# Designing a minibinder against a Rid family hydrolase

The target was a Rid family hydrolase from Rhodococcus hoagii, possibly a single domain of the protein.

Target sequence: MSVPVIPAGMEHVYLHWHIAPAVRAGNFVICSGVLGQHPDGTVPSDPAAQFVLAFENLERVLAAAGAVLAQVVELVTFHTDLEGDLGSFTTIKEQFIRQPYPAWTAVGVTRLGAGSIVPPRVEMKATAYLVDTPWPLSSTP

Starting minibinder, 69 residues: QRFKDLSKDEQDRVMKRIVRLARQRVALIYKGKTGSKRYKRLDKAYKKLIKLFESAEEYSRNYSKYAAQ

Folding the sequences together gives this model.
């Protein structure tokens, strides 16, 4: 049985757009893609600020499911300028993603988002695994 | 009337009510109560208020602004 994960402030995404920000299915949290955008839909013009915001937005969705970035086991990123952005994106990703590293696929795409004055450069789709038994450091009281 | 034509104070009251109704519906979703009379009443009230907006984009932008706390 799966349960929708609806962060505070994203109720309209579920209720109006019929998109679950994430779904909890057993021990997995399966997230819809997140963009590096502010709540009003605006996108930072600085690519680095946009990438940071994308990870922060992902953190917010995961937190609503009781998860953290360290529990992400698979990350798929979609980039409108993969060749140009990959170096800077990877540098910022290292600020957020530590060992154990998730499986990661990066894909170039033509366009993300719709109608934004500053178009999104990245979309991130994550899957997290909720059982916190880190290898080989598993220990809980 | 339209949401854009309301005074600032009225806009604030409308948005706070929309967010409250949405959050109450989400709480009922988590309880498995989407078939309840209360859920249906909240849904009707929510949809009535949404009609004040000229577009889904206008509604979504305002919702995100007021609910981001």
């Amino acid at each position: 049985m799966s349960v929708p994960v609806i962060p505070a402030g994203m109720e309209h995404v579920y209720l109006h757009w019929h998109i679950a920000p994430a779904v909890r299915a057993g021990n997995f949290v399966i997230c819809s893609g997140v963009l590096g955008q502010h709540p009003d839909g605006t996108v930072p013009s600085d690519p680095a600020a946009q990438f940071v915001l994308a990870f922060e937005n992902l953190e917010r969705v995961l937190a609503a499911a009781g998860a953290v970035l360290a529990q992400v086991v698979e990350l798929v990123t979609f980039h409108t300028d993969l060749e140009g952005d990959l170096g800077s994106f990877t540098t910022i990703k290292e600020q957020f993603i530590r060992q154990p590293y998730p499986a990661w696929t990066a894909v170039g795409v033509t366009r993300l988002g719709a109608g934004s004055i500053v178009p999104p450069r990245v979309e991130m789709k994550a899957t997290a695994y909720l059982v916190d038994t880190p290898w080989p450091l598993s220990s809980t009281p | 009337q339209r949401f854009k034509d309301l005074s600032k104070d009225e806009q604030d009251r409308v948005m706070k009510r929309i967010v409250r109704l949405a959050r109450q519906r989400v709480a009922l979703i988590y309880k498995g109560k989407t078939g309840s009379k209360r859920y249906k009443r909240l849904d009707k009230a929510y949809k009535k208020l949404i009609k004040l907006f000229e577009s889904a984009e206008e509604y979504s932008r305002n919702y995100s602004k007021y609910a981001a706390q």

The site centered on a helical stretch of the target carrying Glu11, His12, Tyr14, Leu15, His16 and Trp17. Around it lay strand residues Pro4 and Val5 and loop residues Ile6, Gly9, Pro39 and Asp40. The binder approached this surface with helices 1 and 3.

All structures and binding changes were predicted computationally, and none was confirmed by measurement. Each candidate was made from the running best, initially the starting design, and compared with it.

## 1. A56G

Binder Ala56, in helix 3, rested against the target's Trp17. Looking at A56G, the predicted binding verdict was strongly unfavorable, and the mutation was dropped. No reliable binding pose emerged. Glycine removes a methyl group and loosens helices, which may have mattered in this particular sequence.

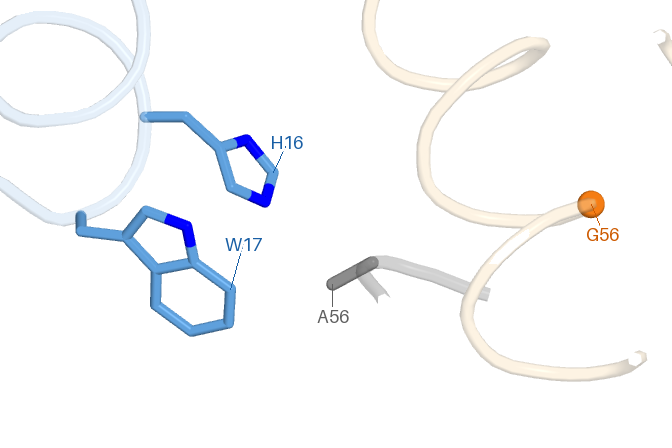
A56G laid onto the earlier pose near target His16 and Trp17, with the old side chain gray, the new one orange and target residues blue. Here and below, any dashes link polar atoms that lie close in one sampled model; some don't hold up in repeat predictions, and the text doesn't count them.

## 2. V26H and A68W

Binder Val26, in helix 1, touched target Ile6 and Glu11, while Ala68, in helix 3, touched target Pro39. When V26H and A68W went into the binder, predicted affinity fell sharply, and both were discarded. The complex could not be modelled with confidence. Either larger ring may have crowded the interface, but their effects were not separated.

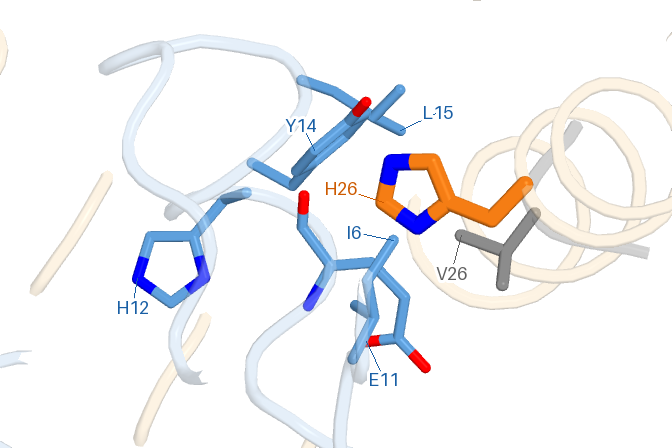
V26H laid onto the earlier pose, with target Ile6, Glu11, His12, Tyr14 and Leu15.

## 3. I29V

Binder Ile29, in helix 1, lay against target Tyr14. The I29V substitution was roughly neutral for predicted affinity, so the running best stood. Valine still reached Tyr14, suggesting that this contact did not need isoleucine's extra carbon.

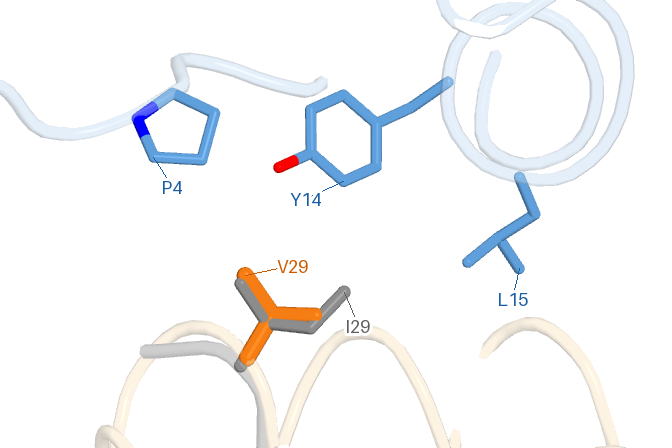
I29V with target Pro4, Tyr14 and Leu15.

## 4. A22Y and V26F

Binder Ala22 and Val26, a turn apart in helix 1, both met target Glu11, and Val26 also met Ile6. The computed verdict on A22Y with V26F was greatly reduced binding, and neither was kept. No dependable pose was found. Two aromatic rings probably exceeded the space available, although either could have been responsible.

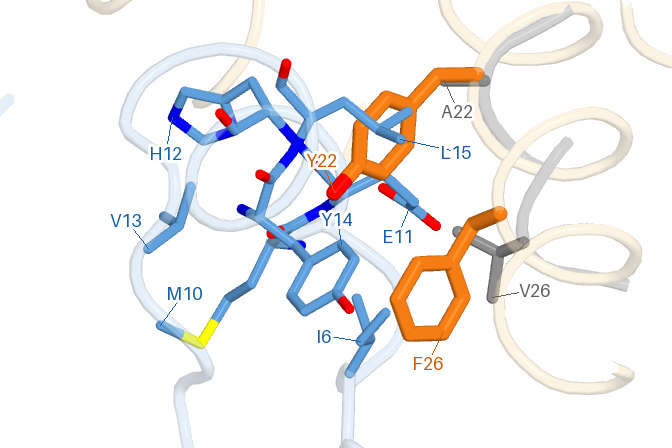
A22Y and V26F laid onto the earlier pose, with target Ile6 and Met10 through Leu15.

## 5. K16Y

Binder Lys16, in helix 1, had no consistent contact with the target. Under K16Y, predicted binding was far worse, and lysine stayed. The binder's placement became uncertain, a result the contacts did not explain.

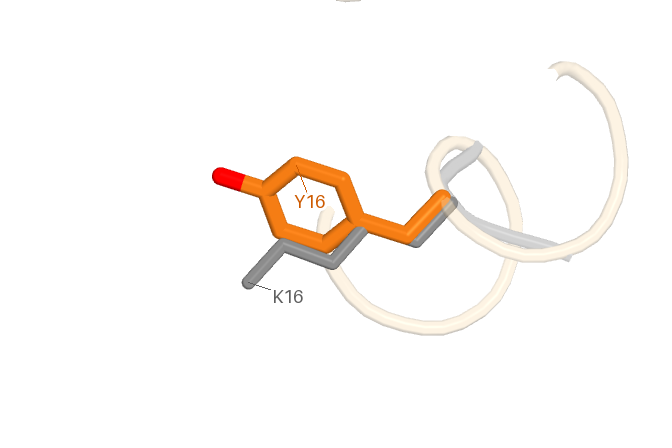
K16Y laid onto the earlier pose, with no target residue near enough to draw.

## 6. Y63N

Binder Tyr63, in helix 3, lay across target Gly9, Glu11 and His12 and hydrogen-bonded to Glu11. For Y63N, the predicted binding verdict was heavily unfavorable, so tyrosine remained. The candidate gave no convincing pose. Asparagine was probably too short to replace the ring's packing and its distant hydroxyl.

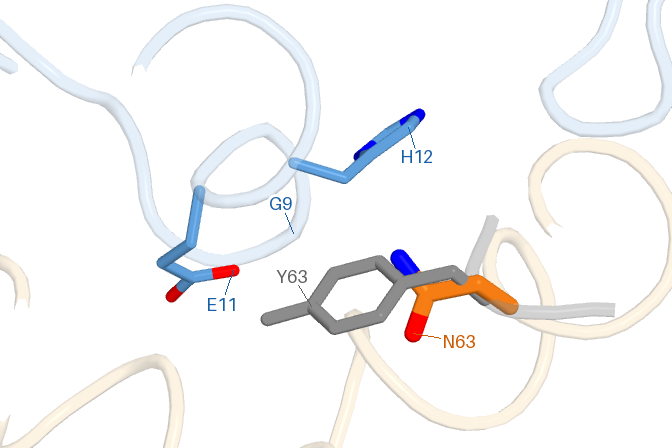
Y63N laid onto the earlier pose, with target Gly9, Glu11 and His12.

## 7. R25M

Binder Arg25, in helix 1, leaned on target Leu15. When R25M went into the binder, predicted affinity rose greatly, and this candidate became the running best. Methionine touched the same leucine. A flexible nonpolar side chain likely suited that hydrophobic partner better than arginine, whose charge is costly to shield from water.

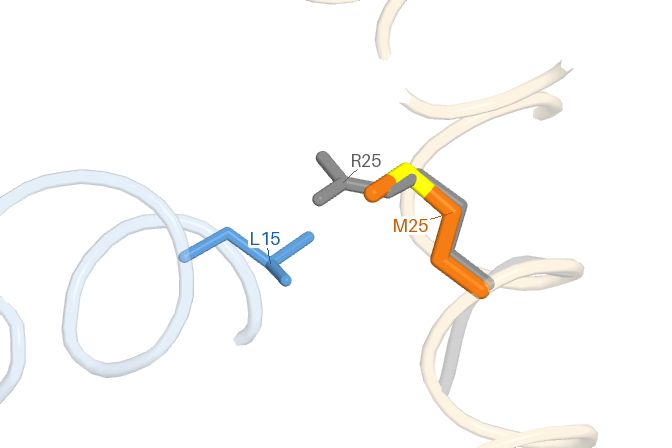
R25M with target Leu15.

## 8. I29V and A56G

In the running best, binder Ile29 touched target Pro4 and Tyr14, and Ala56 touched target Trp17. Together, the I29V and A56G substitutions enhanced predicted affinity, and both were carried forward with R25M.

Val29 kept only the Tyr14 contact, Gly56 merely grazed His16 and Trp17, and binder Val26 gained contact with target Leu15. The smaller residues may have let the helices settle differently. In the starting design, I29V alone had been neutral and A56G very harmful, so the benefit apparently depended on their pairing, on Met25, or on both.

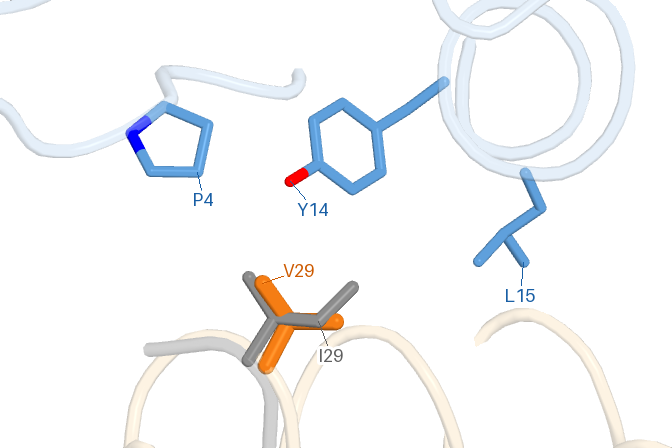
I29V with target Pro4, Tyr14 and Leu15.

## 9. A22V and E57P

Binder Ala22 sat against target Glu11, while Glu57, in helix 3, only brushed target Trp17. The verdict on A22V with E57P was reduced predicted binding, and both were dropped.

Val22 touched Glu11 and Leu15, and Pro57 met Trp17. However, binder Arg23 lost its packing against Glu11, and Val26 lost Leu15. Valine may have displaced its neighbors, or proline may have distorted helix 3.

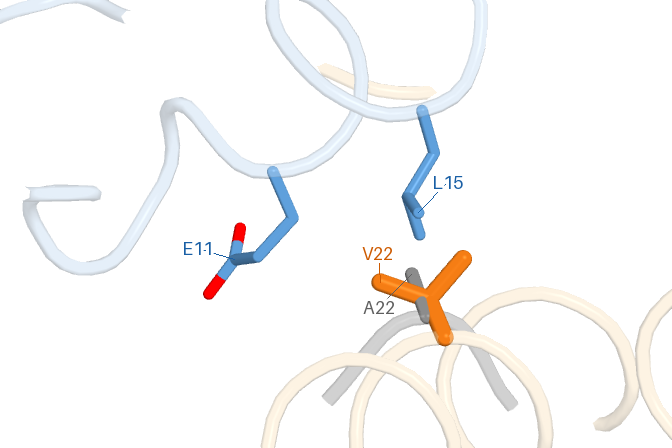
A22V with target Glu11 and Leu15.

## 10. Y63L

Binder Tyr63 still covered target Gly9, Glu11 and His12, with its hydrogen bond to Glu11. Under Y63L, modelled binding was far worse, and the running best stood.

Leucine reached only His12. Binder Arg23 also lost its packing and salt bridge with Glu11, and Tyr59 lost target His16. Taken with Y63N, this suggested that neither a small polar residue nor an aliphatic one could replace tyrosine's ring and hydroxyl.

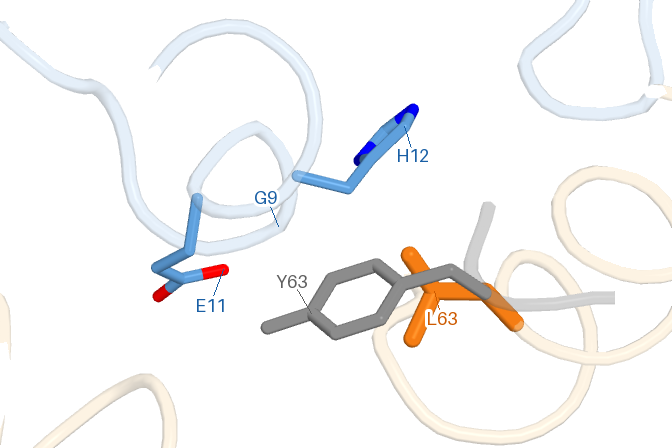
Y63L with target Gly9, Glu11 and His12.

## 11. Y59E and A68D

Binder Tyr59, in helix 3, lay against target His12 and His16, whereas Ala68 no longer had a regular partner. Looking at Y59E with A68D, the computed binding verdict was strongly unfavorable, and neither was retained.

Neither acidic residue held a target contact, the pose shifted, and binder Ser64 lost its hydrogen bond to His12. Losing the aromatic ring was a plausible cause, though A68D may have contributed.

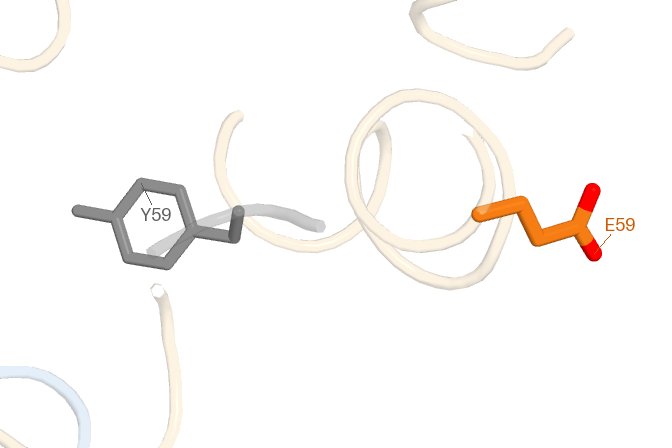
Y59E with the old binder laid onto the new pose and no target residue near enough to draw.

## 12. K65Y

Binder Lys65, in helix 3, made no lasting contact with the target. When K65Y was introduced, predicted affinity fell steeply, so it was discarded.

Tyrosine only skimmed target Pro39 and Asp40, and the binder moved. Its Arg23 lost packing against Glu11, Tyr59 lost His12, and Ser60 lost its hydrogen bond to Trp17. That displacement probably outweighed the marginal new contacts.

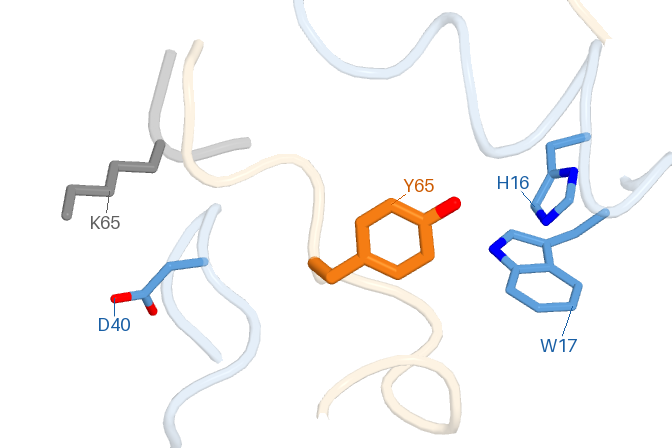
K65Y with the old binder laid onto the new pose, showing target His16, Trp17 and Asp40.

## 13. K65V

This candidate replaced the same unengaged binder lysine with valine. The K65V substitution greatly reduced predicted affinity and was not kept.

Valine brushed target Pro39 and Gly41, and the pose shifted again. Binder Arg23 lost its packing and salt bridge with Glu11, and Tyr63 lost Gly9. Both replacements were uncharged and more hydrophobic, hinting that lysine helped maintain the binder's orientation indirectly.

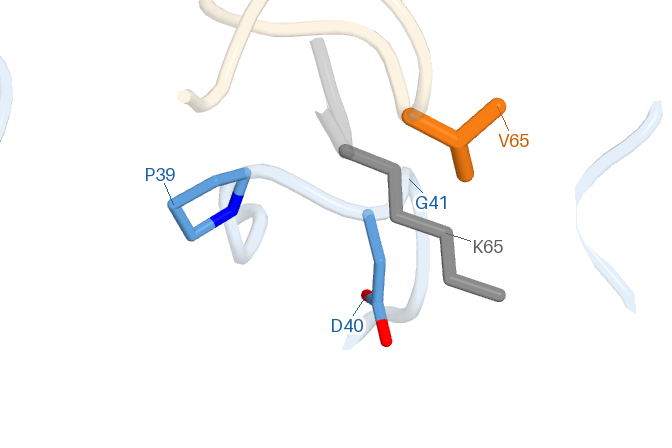
K65V with target Pro39, Asp40 and Gly41.

## 14. A22K

The methyl group of binder Ala22 rested on target Glu11. The predicted verdict on A22K was much weaker binding, and alanine stayed. No trustworthy pose emerged, despite the opposite charges of lysine and glutamate. Limited room was the likely problem, consistent with the earlier candidates carrying tyrosine or valine here.

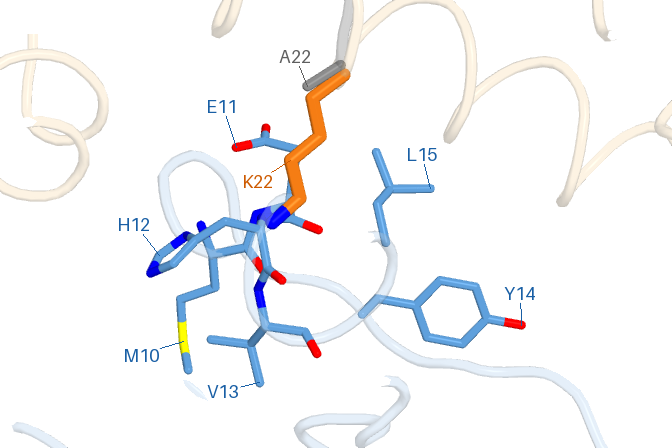
A22K laid onto the earlier pose, with target Met10 through Leu15.

## 15. I50T

Binder Ile50, in helix 2, just reached target His16. Under I50T, predicted binding was essentially unaffected, and the running best stood. Threonine made no persistent contact, suggesting that the original touch contributed little.

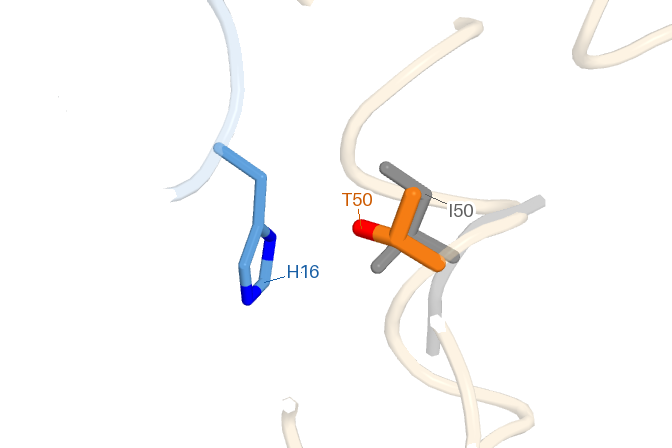
I50T with target His16.

## 16. R23E and A68I

Binder Arg23 lay against target Glu11 and formed a salt bridge with it, while Ala68 had no regular partner. Looking at R23E with A68I, the predicted binding verdict was about neutral, and neither was adopted.

Glu23 placed a negative charge near Glu11, and Ile68 met target Pro39. Binder Tyr63 lost Gly9, and Ser64 lost its hydrogen bond to His12. The new packing may have offset these costs, or the salt bridge may have mattered little.

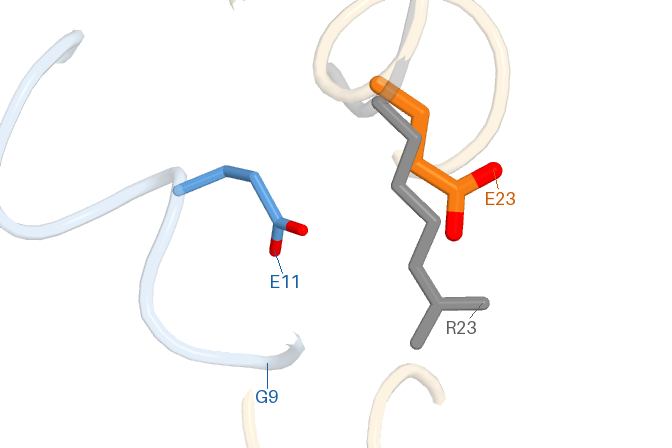
R23E with target Gly9 and Glu11.

## What the target wanted

The best design was candidate 8, carrying R25M, I29V and A56G. Its predicted binding was far better than that of the starting design, and its interface was modelled with confidence.

Final sequence: QRFKDLSKDEQDRVMKRIVRLARQMVALVYKGKTGSKRYKRLDKAYKKLIKLFESGEEYSRNYSKYAAQ

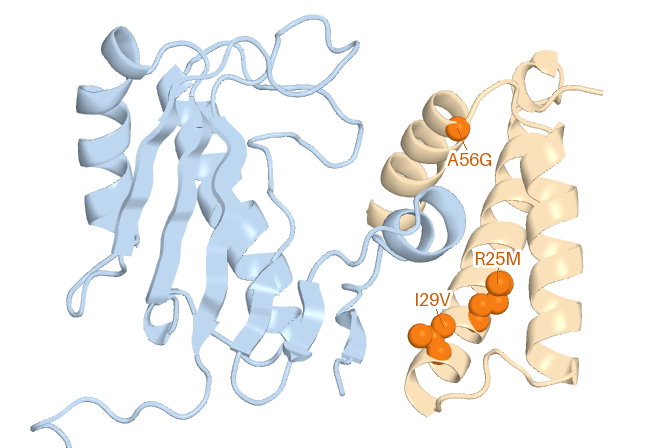
The whole final complex, with the target pale blue, the binder pale orange and the side chains changed from the start as orange spheres.

On binder helix 1, the predictions favored a modestly sized nonpolar face: Ala22 against target Glu11, Met25 against Leu15, Val26 among Ile6, Glu11 and Leu15, and Val29 against Tyr14. Only R25M improved predicted binding by itself. Around this face, binder Tyr30 hydrogen-bonded to the Ile6 backbone, Tyr46 in helix 2 touched Leu15, and Arg23 made a salt bridge of uncertain value with Glu11.

On helix 3, they favored tyrosines and small residues. Binder Tyr59 covered target His12 and His16, and Tyr63 engaged Gly9, Glu11 and His12. Ser60 hydrogen-bonded to Trp17 and Ser64 to His12 and the Pro39 backbone, while Ala67 touched Gly9. Gly56 was favored only alongside Met25 and Val29.

The predictions argued against enlarging binder Ala22, replacing Tyr63, or assuming that Lys16 and Lys65 were free to change because they lacked contacts. Rings at position 26, proline at 57 and glutamate at 59 also looked worth avoiding, although each was tested only with a second mutation.